User: A lone tryptophan sits in the binding site of my target, a PemK/MazF family toxin from a Bacteroidota type II toxin-antitoxin system. The binder is a nanobody, numbered sequentially along its chain.

Target: MSFQQGDIVWVDFPFTDGTQTKPRPALVISNEVVNDTGDYILIQITSKVKKDGLSLELTSEDYQEAPLEIKSFIRFHKIFILNESLILSKKTAITKTFKEKVIDSILSLLK

Starting nanobody: EVQLVESGGGLVQPGGSLRLSCAASGFSIRGYDLSWVRQAPGKGLEWIGEIDAYGDTDYNPSLKSLVTISRDNSKNTLYLQMNSLRAEDTATYYCTAKNGRYYSKYYGMKYWGQGTTVTVSS

Predicted structure:
Amino acid sequence: MSFQQGDIVWVDFPFTDGTQTKPRPALVISNEVVNDTGDYILIQITSKVKKDGLSLELTSEDYQEAPLEIKSFIRFHKIFILNESLILSKKTAITKTFKEKVIDSILSLLK
Amino acid sequence: EVQLVESGGGLVQPGGSLRLSCAASGFSIRGYDLSWVRQAPGKGLEWIGEIDAYGDTDYNPSLKSLVTISRDNSKNTLYLQMNSLRAEDTATYYCTAKNGRYYSKYYGMKYWGQGTTVTVSS
């Protein structure tokens, strides 16, 4: 099963104590060069409002498909890699415009 | 009717451990951001930490090594595990739940429990 840049996927990742894994959403930010290896570069999605300037709000207009039920934010400094075996399913996708905003936000942290 | 009910409080010796529960009724905690707050006698409210609707936790830095917050949506319950308890951990412990479901008419509404008292004493 393959995913593409801009997909929001459910992942099986133990973020807290490693004893309770629950599926949670993440945004695919890698392009096909990485994705074709079976590894994906992802960004954390949270429901928590943070005031540190490192979040992008997802509004209904930012989704290409159905929005997430829970009000959500992209934590664009929280980047991680997972193999496709830990990616459970595609849930929805963001628009091309919002994808470029996310990527620009990440790049601002690297230059 | 919407309720949050804390339990598991009581008397515990210094160095001991305790697990508090917060059971929700009248609503599903799925899609809620959940938190623990405490109030020591004669003191103001102190935030302990939270667990968001996706399971991501955040803790008061001064308590981070001593506490663990978890949730079990299937049991409609929030938990607080406390270890290495000290006399200064004596307090009333409250849970809170804030609706994060974007399309709910109750979006952003926050509920509080009535509290459970923990006393750390020899």

Advisor: Every structure and binding outcome here is a computed prediction, with no measurement behind it. Edited residues are the nanobody's, and the residues they touch are the target's. Each mutant is compared with the working design, the best so far.

User: Tell me whether D33→Y affects binding. In CDR1, D33 hydrogen-bonds to target S47.

Advisor: It seems to: predicted binding weakens. The mutant has no reliable pose; perhaps the ring is too bulky beside S47.

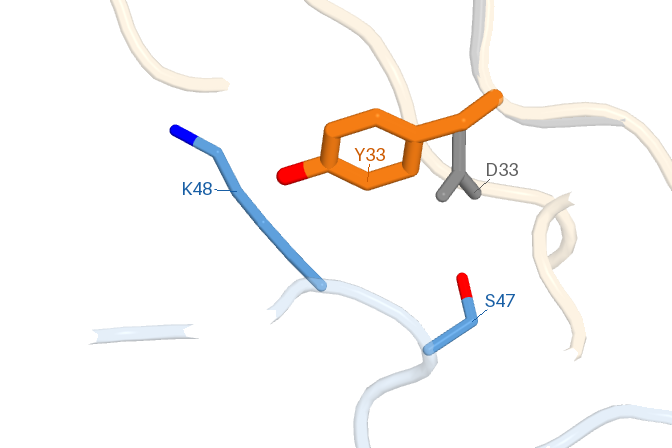
D33→Y overlaid on the earlier pose near S47 and K48, with the old side chain gray, the new orange and target residues blue. The close-ups each come from a single predicted structure, whose polar contacts are dashed; a bond that most other predictions lack is treated as absent in the text.

User: A colleague asks whether D52→Y/A53→G/Y107→V binds more poorly. In CDR2, D52 hydrogen-bonds to T46 and S47, while A53 touches S47 and I70. In CDR3, Y107 rests against K71.

Advisor: No, predicted binding is comparable, and the working design stays. Y52 lies against S47 and K48, G53 keeps a backbone bond to S47, and V107 loses K71. Other contacts shift too: new bonds from binder D56 to T46 and binder Y102 to L58 may offset the losses.

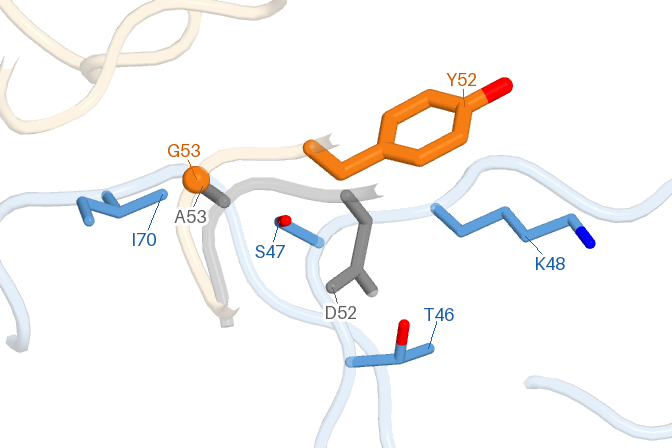
D52→Y/A53→G beside target T46, S47, K48 and I70.

User: Does A53→G/Y54→L/G100→W strengthen or weaken binding? Next to A53, Y54 nestles among W10, P25, I45 and I70 and hydrogen-bonds to S72. G100 in CDR3 pairs backbones with K71.

Advisor: It is predicted to weaken it greatly, leaving no dependable pose. Losing the tyrosine is a plausible cause, though the edits cannot be separated here.

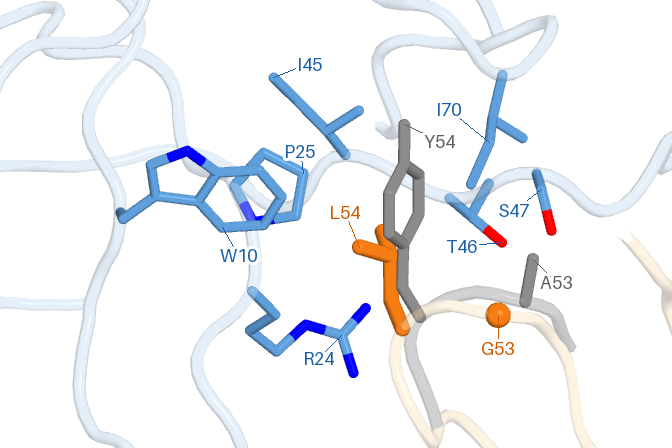
A53→G/Y54→L overlaid on the earlier pose near target W10, P25, S47 and I70.

User: Is E50→Q/Y107→E an improvement? E50 in CDR2 leans on K48, and Y107 on K71.

Advisor: No, it is a predicted step backward. Its placement is uncertain, so contacts cannot explain why.

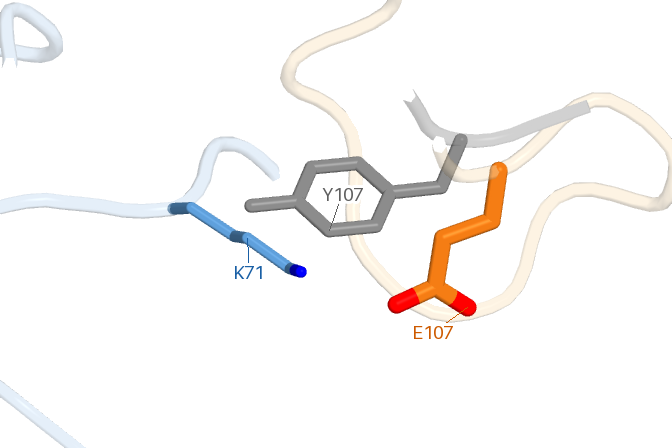
Y107→E beside target K71.

User: Tell me whether R30→S/D52→E matters. R30 in CDR1 forms a salt bridge with E69, and D52 bonds to T46 and S47.

Advisor: It doesn't appear to change predicted binding, and neither edit is kept. S30 loses the bridge, suggesting it is dispensable, while the longer E52 still bonds to T46 and S47.

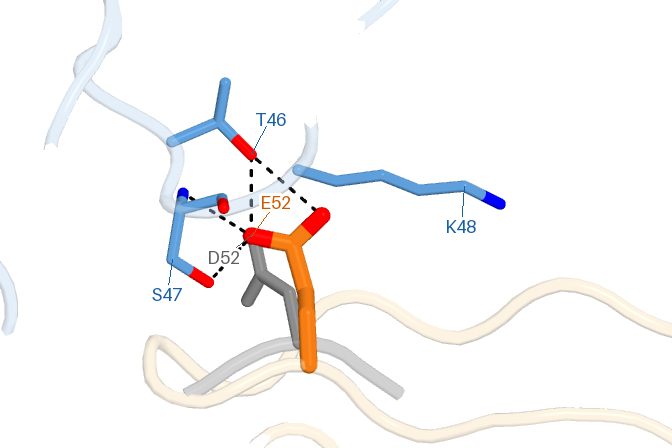
D52→E beside target T46, S47 and K48.

User: Does D33→S/A53→H bind more poorly? Both original residues hydrogen-bond to S47, and A53 also touches I70.

Advisor: Yes, predicted binding is far poorer, with no trustworthy pose. Histidine may crowd the space between S47 and I70, though serine could contribute.

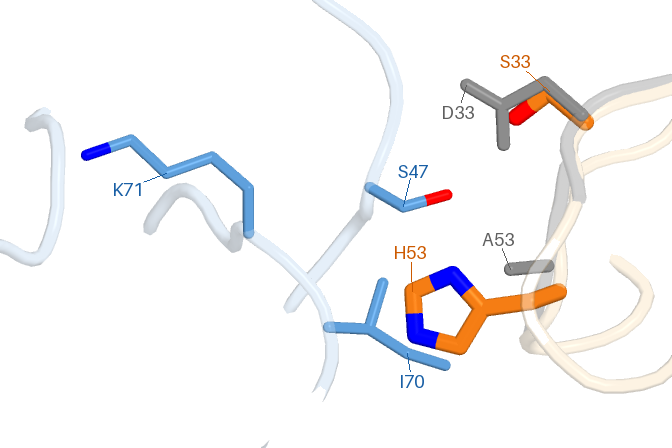
D33→S/A53→H overlaid on the earlier pose near target S47, I70 and K71.

User: Does D33→N, at that same S47 hydrogen bond, strengthen or weaken binding?

Advisor: It is predicted to strengthen it, and this becomes the working design. N33 sits against S47 and bonds to both its side chain and its backbone. An amide can donate as well as accept hydrogen bonds, which probably suits this loop better than a carboxylate of similar size.

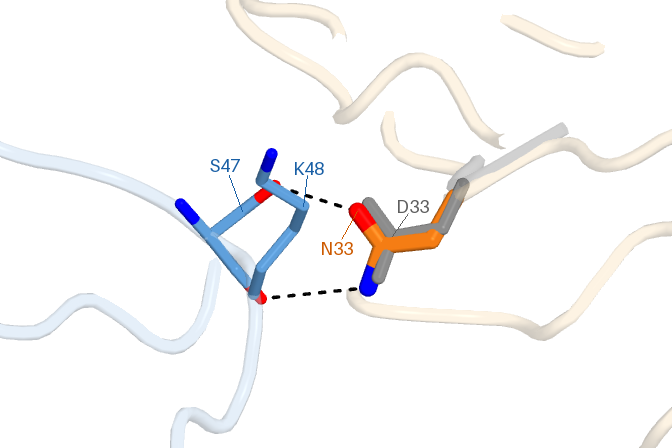
D33→N beside target S47 and K48.

User: Is Y54→V/Y59→L/R101→T an improvement? Y54 occupies the W10 pocket, Y59 in CDR2 has no stable contact, and R101 in CDR3 forms a salt bridge with E69.

Advisor: No, it is a large predicted step backward, without a reliable pose. Removing both the pocket's ring and a charge pair may be responsible.

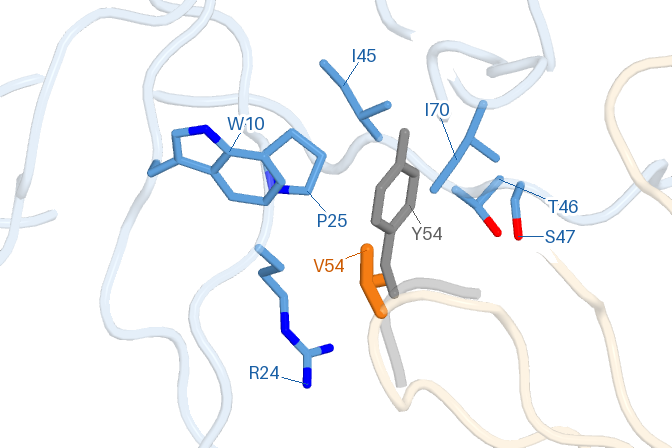
Y54→V overlaid on the earlier pose near target W10, P25, I45 and I70.

User: Tell me whether Y54→Q/G100→R affects binding. These are the pocket tyrosine and the glycine paired with K71.

Advisor: It seems to: modelled binding weakens sharply, and no clear pose emerges. Glutamine is probably a poor substitute for a ring among nonpolar side chains, though arginine may also hurt.

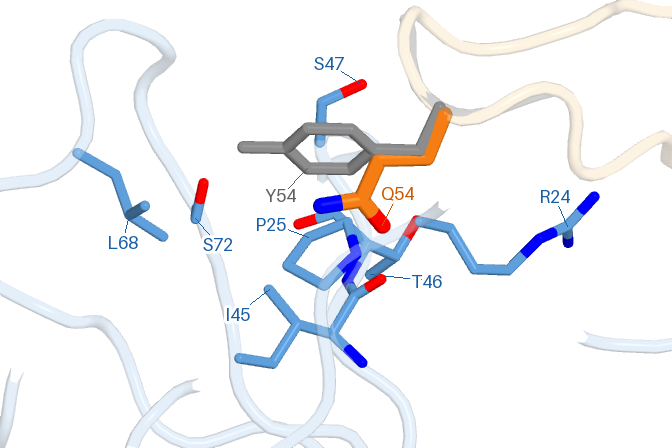
Y54→Q overlaid on the earlier pose near target P25, I45 and S72.

User: My colleague wonders whether R30→S/G31→T/M109→T binds more poorly. In the working design, R30 and CDR3's M109 have no lasting contact, and CDR1's G31 grazes I70.

Advisor: No, it is predicted to bind more strongly, and all three edits carry forward. T31 settles against I70, S30 brushes it, and T109 has no stable partner. Extra packing on the isoleucine may help, but no mutant isolates it.

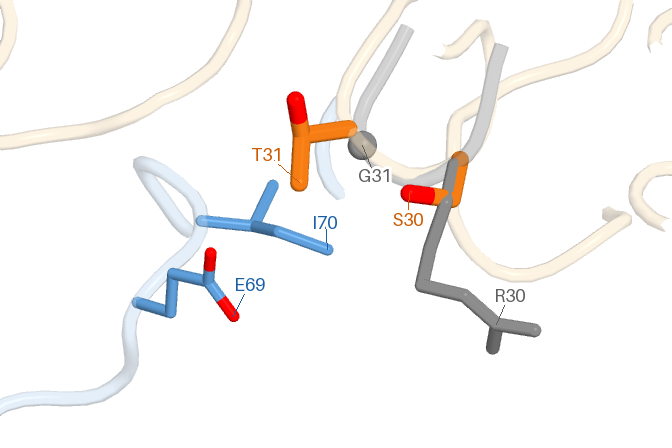
R30→S/G31→T beside target E69 and I70.

User: Does N33→E strengthen or weaken binding? N33 holds the side chain and backbone of S47.

Advisor: It is predicted to weaken it. E33 gives up S47 and only skims K48, and added CDR2 contacts do not make up the difference. Glutamate is probably too long, and it lacks the amide's donor.

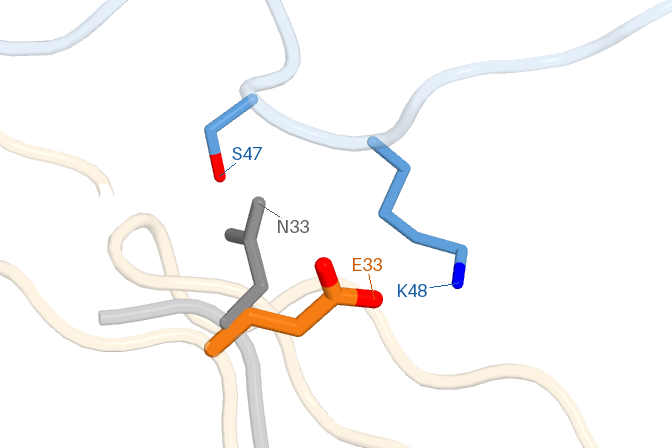
N33→E beside target S47 and K48.

User: Is A53→H/D56→W/Y107→D an improvement? A53 meets S47 and I70, CDR2's D56 bonds to Q44 and pairs with the charge of K48, and Y107 touches K71.

Advisor: No, predicted binding falls a long way, and the pose is unresolved. Added bulk in CDR2 and lost contacts with both lysines are possible causes.

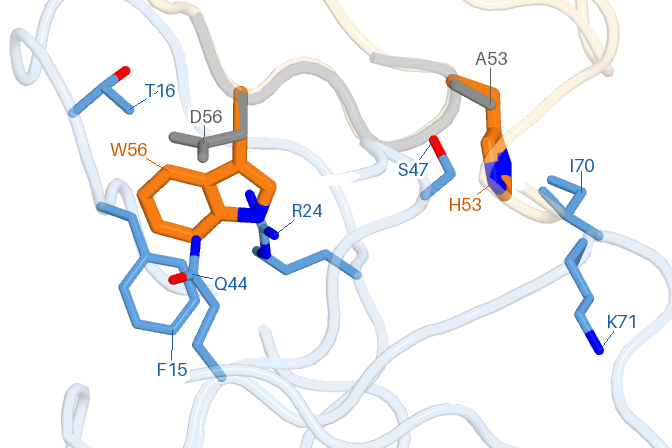
A53→H/D56→W overlaid on the earlier pose near target R24, Q44, S47 and I70.

User: Tell me whether G100→V/Y102→W affects binding. G100 pairs backbones with K71. Y102, also in CDR3, does so with E69 and contacts T59, S60, P67 and K71.

Advisor: It seems to: predicted binding improves, making this the working design. Both backbone pairings survive, and V100 gains contact with I70 as binder T31 loses it. W102 gives up P67 and a hydrogen bond to S60, but reaches Y63 and I70 and bonds to the L68 and E69 backbones. Broader nonpolar packing probably helps, though neither edit can take sole credit.

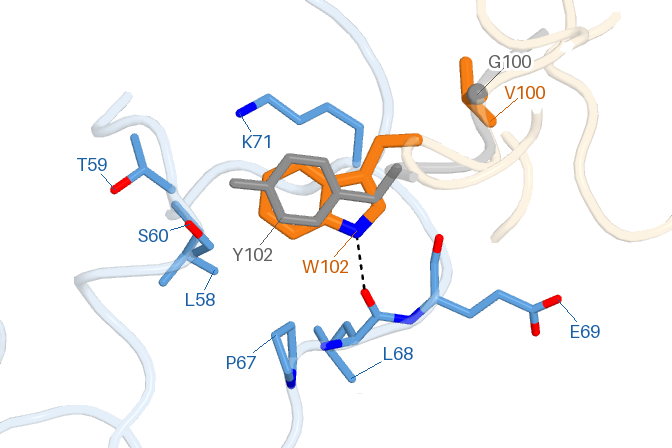
G100→V/Y102→W beside target T59, S60, L68, E69 and K71.

User: Does G55→S bind more poorly? G55 in CDR2 just brushes R24.

Advisor: No, computed binding is comparable, so glycine stays. S55 only grazes K22 and R24, and binder T31 regains I70, apparently to little effect.

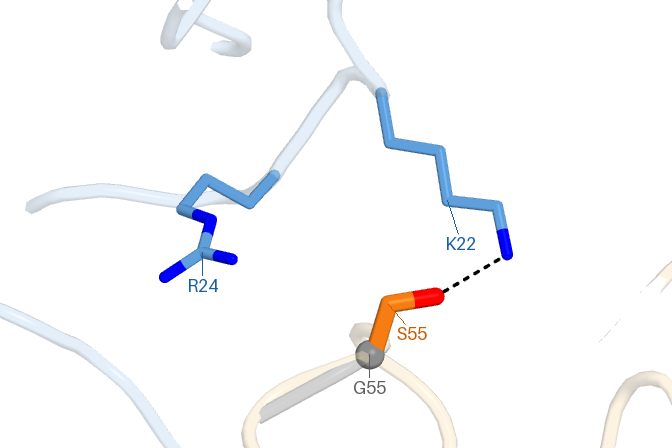
G55→S beside target K22 and R24.

User: Does N33→D/D56→E/R101→L strengthen or weaken binding? N33 holds S47, D56 engages Q44 and K48, and R101 bridges to E69.

Advisor: It is predicted to weaken it greatly. D33 loses the bond to the S47 backbone, E56 keeps Q44 but trades K48 for a salt bridge with R24, and L101 touches E69 without pairing charges. Undoing the favorable asparagine probably explains part of the drop.

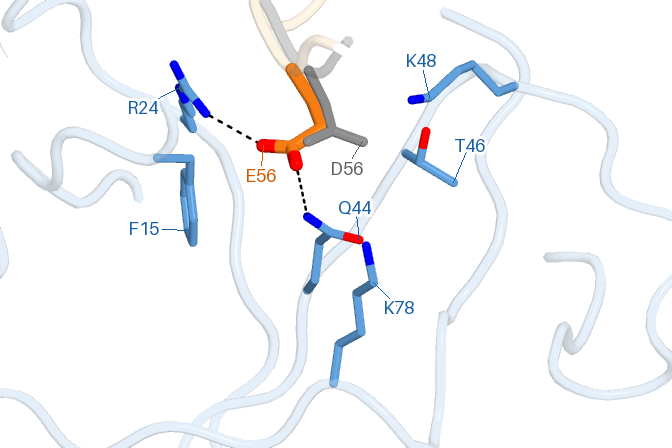
D56→E beside target R24, Q44 and K48.

User: Is Y54→V alone an improvement? Y54 fills the W10 pocket and bonds to S72 and, through its own backbone, R24.

Advisor: No, it is a large predicted step backward. V54 retains only P25. Valine seems too short to span the pocket, and it has no hydroxyl for S72.

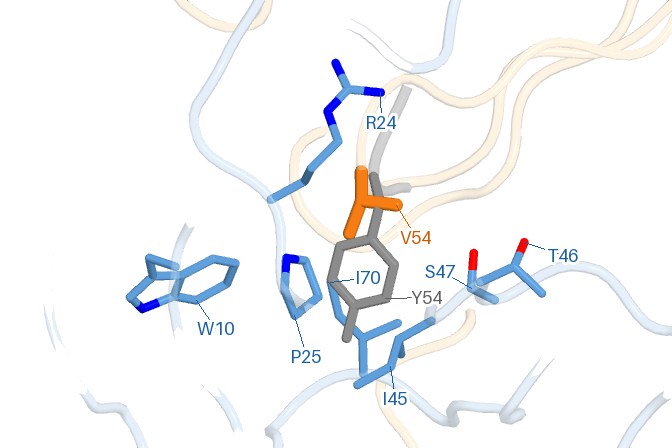
Y54→V beside target W10, P25, I45 and I70.

User: Which design is best overall, and what does this target want?

Advisor: The best carries R30→S/G31→T/D33→N/G100→V/Y102→W/M109→T. It is predicted to bind far better than the start, with a confidently modelled interface.

Its sequence: EVQLVESGGGLVQPGGSLRLSCAASGFSISTYNLSWVRQAPGKGLEWIGEIDAYGDTDYNPSLKSLVTISRDNSKNTLYLQMNSLRAEDTATYYCTAKNVRWYSKYYGTKYWGQGTTVTVSS

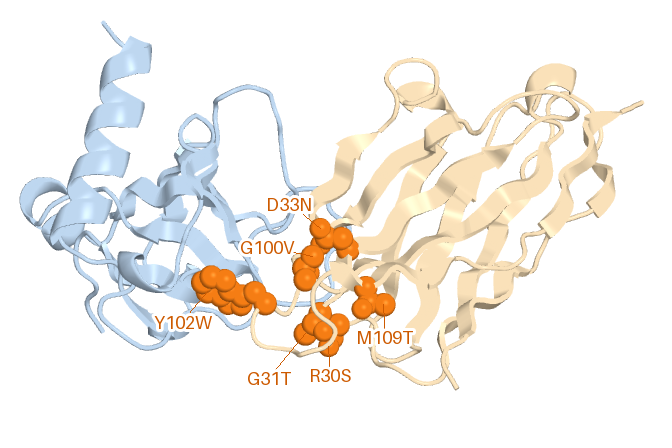
The final complex, with the target pale blue, the binder pale orange and side chains that differ from the start as orange spheres.

The predictions favor tyrosine at binder position 54, with its ring among target W10, P25, I45 and I70 and a hydrogen bond to S72. They also favor a short amide at 33 for target S47 and a small residue at 53. Acidic side chains at binder 52, 56 and 58 suit the polar, lysine-bearing stretch from target Q44 to K50, although 52 appears tolerant.

In CDR3, they favor backbone pairing with target E69 and K71, with valine at 100 and tryptophan at 102 together covering target I70. Arginine at 101 complements target E69, though its contribution is never isolated.

They argue against shrinking binder Y54 or putting a long or bulky residue at 33. Histidine at 53 and tryptophan at 56 also look unfavorable, but that evidence comes only from combined edits.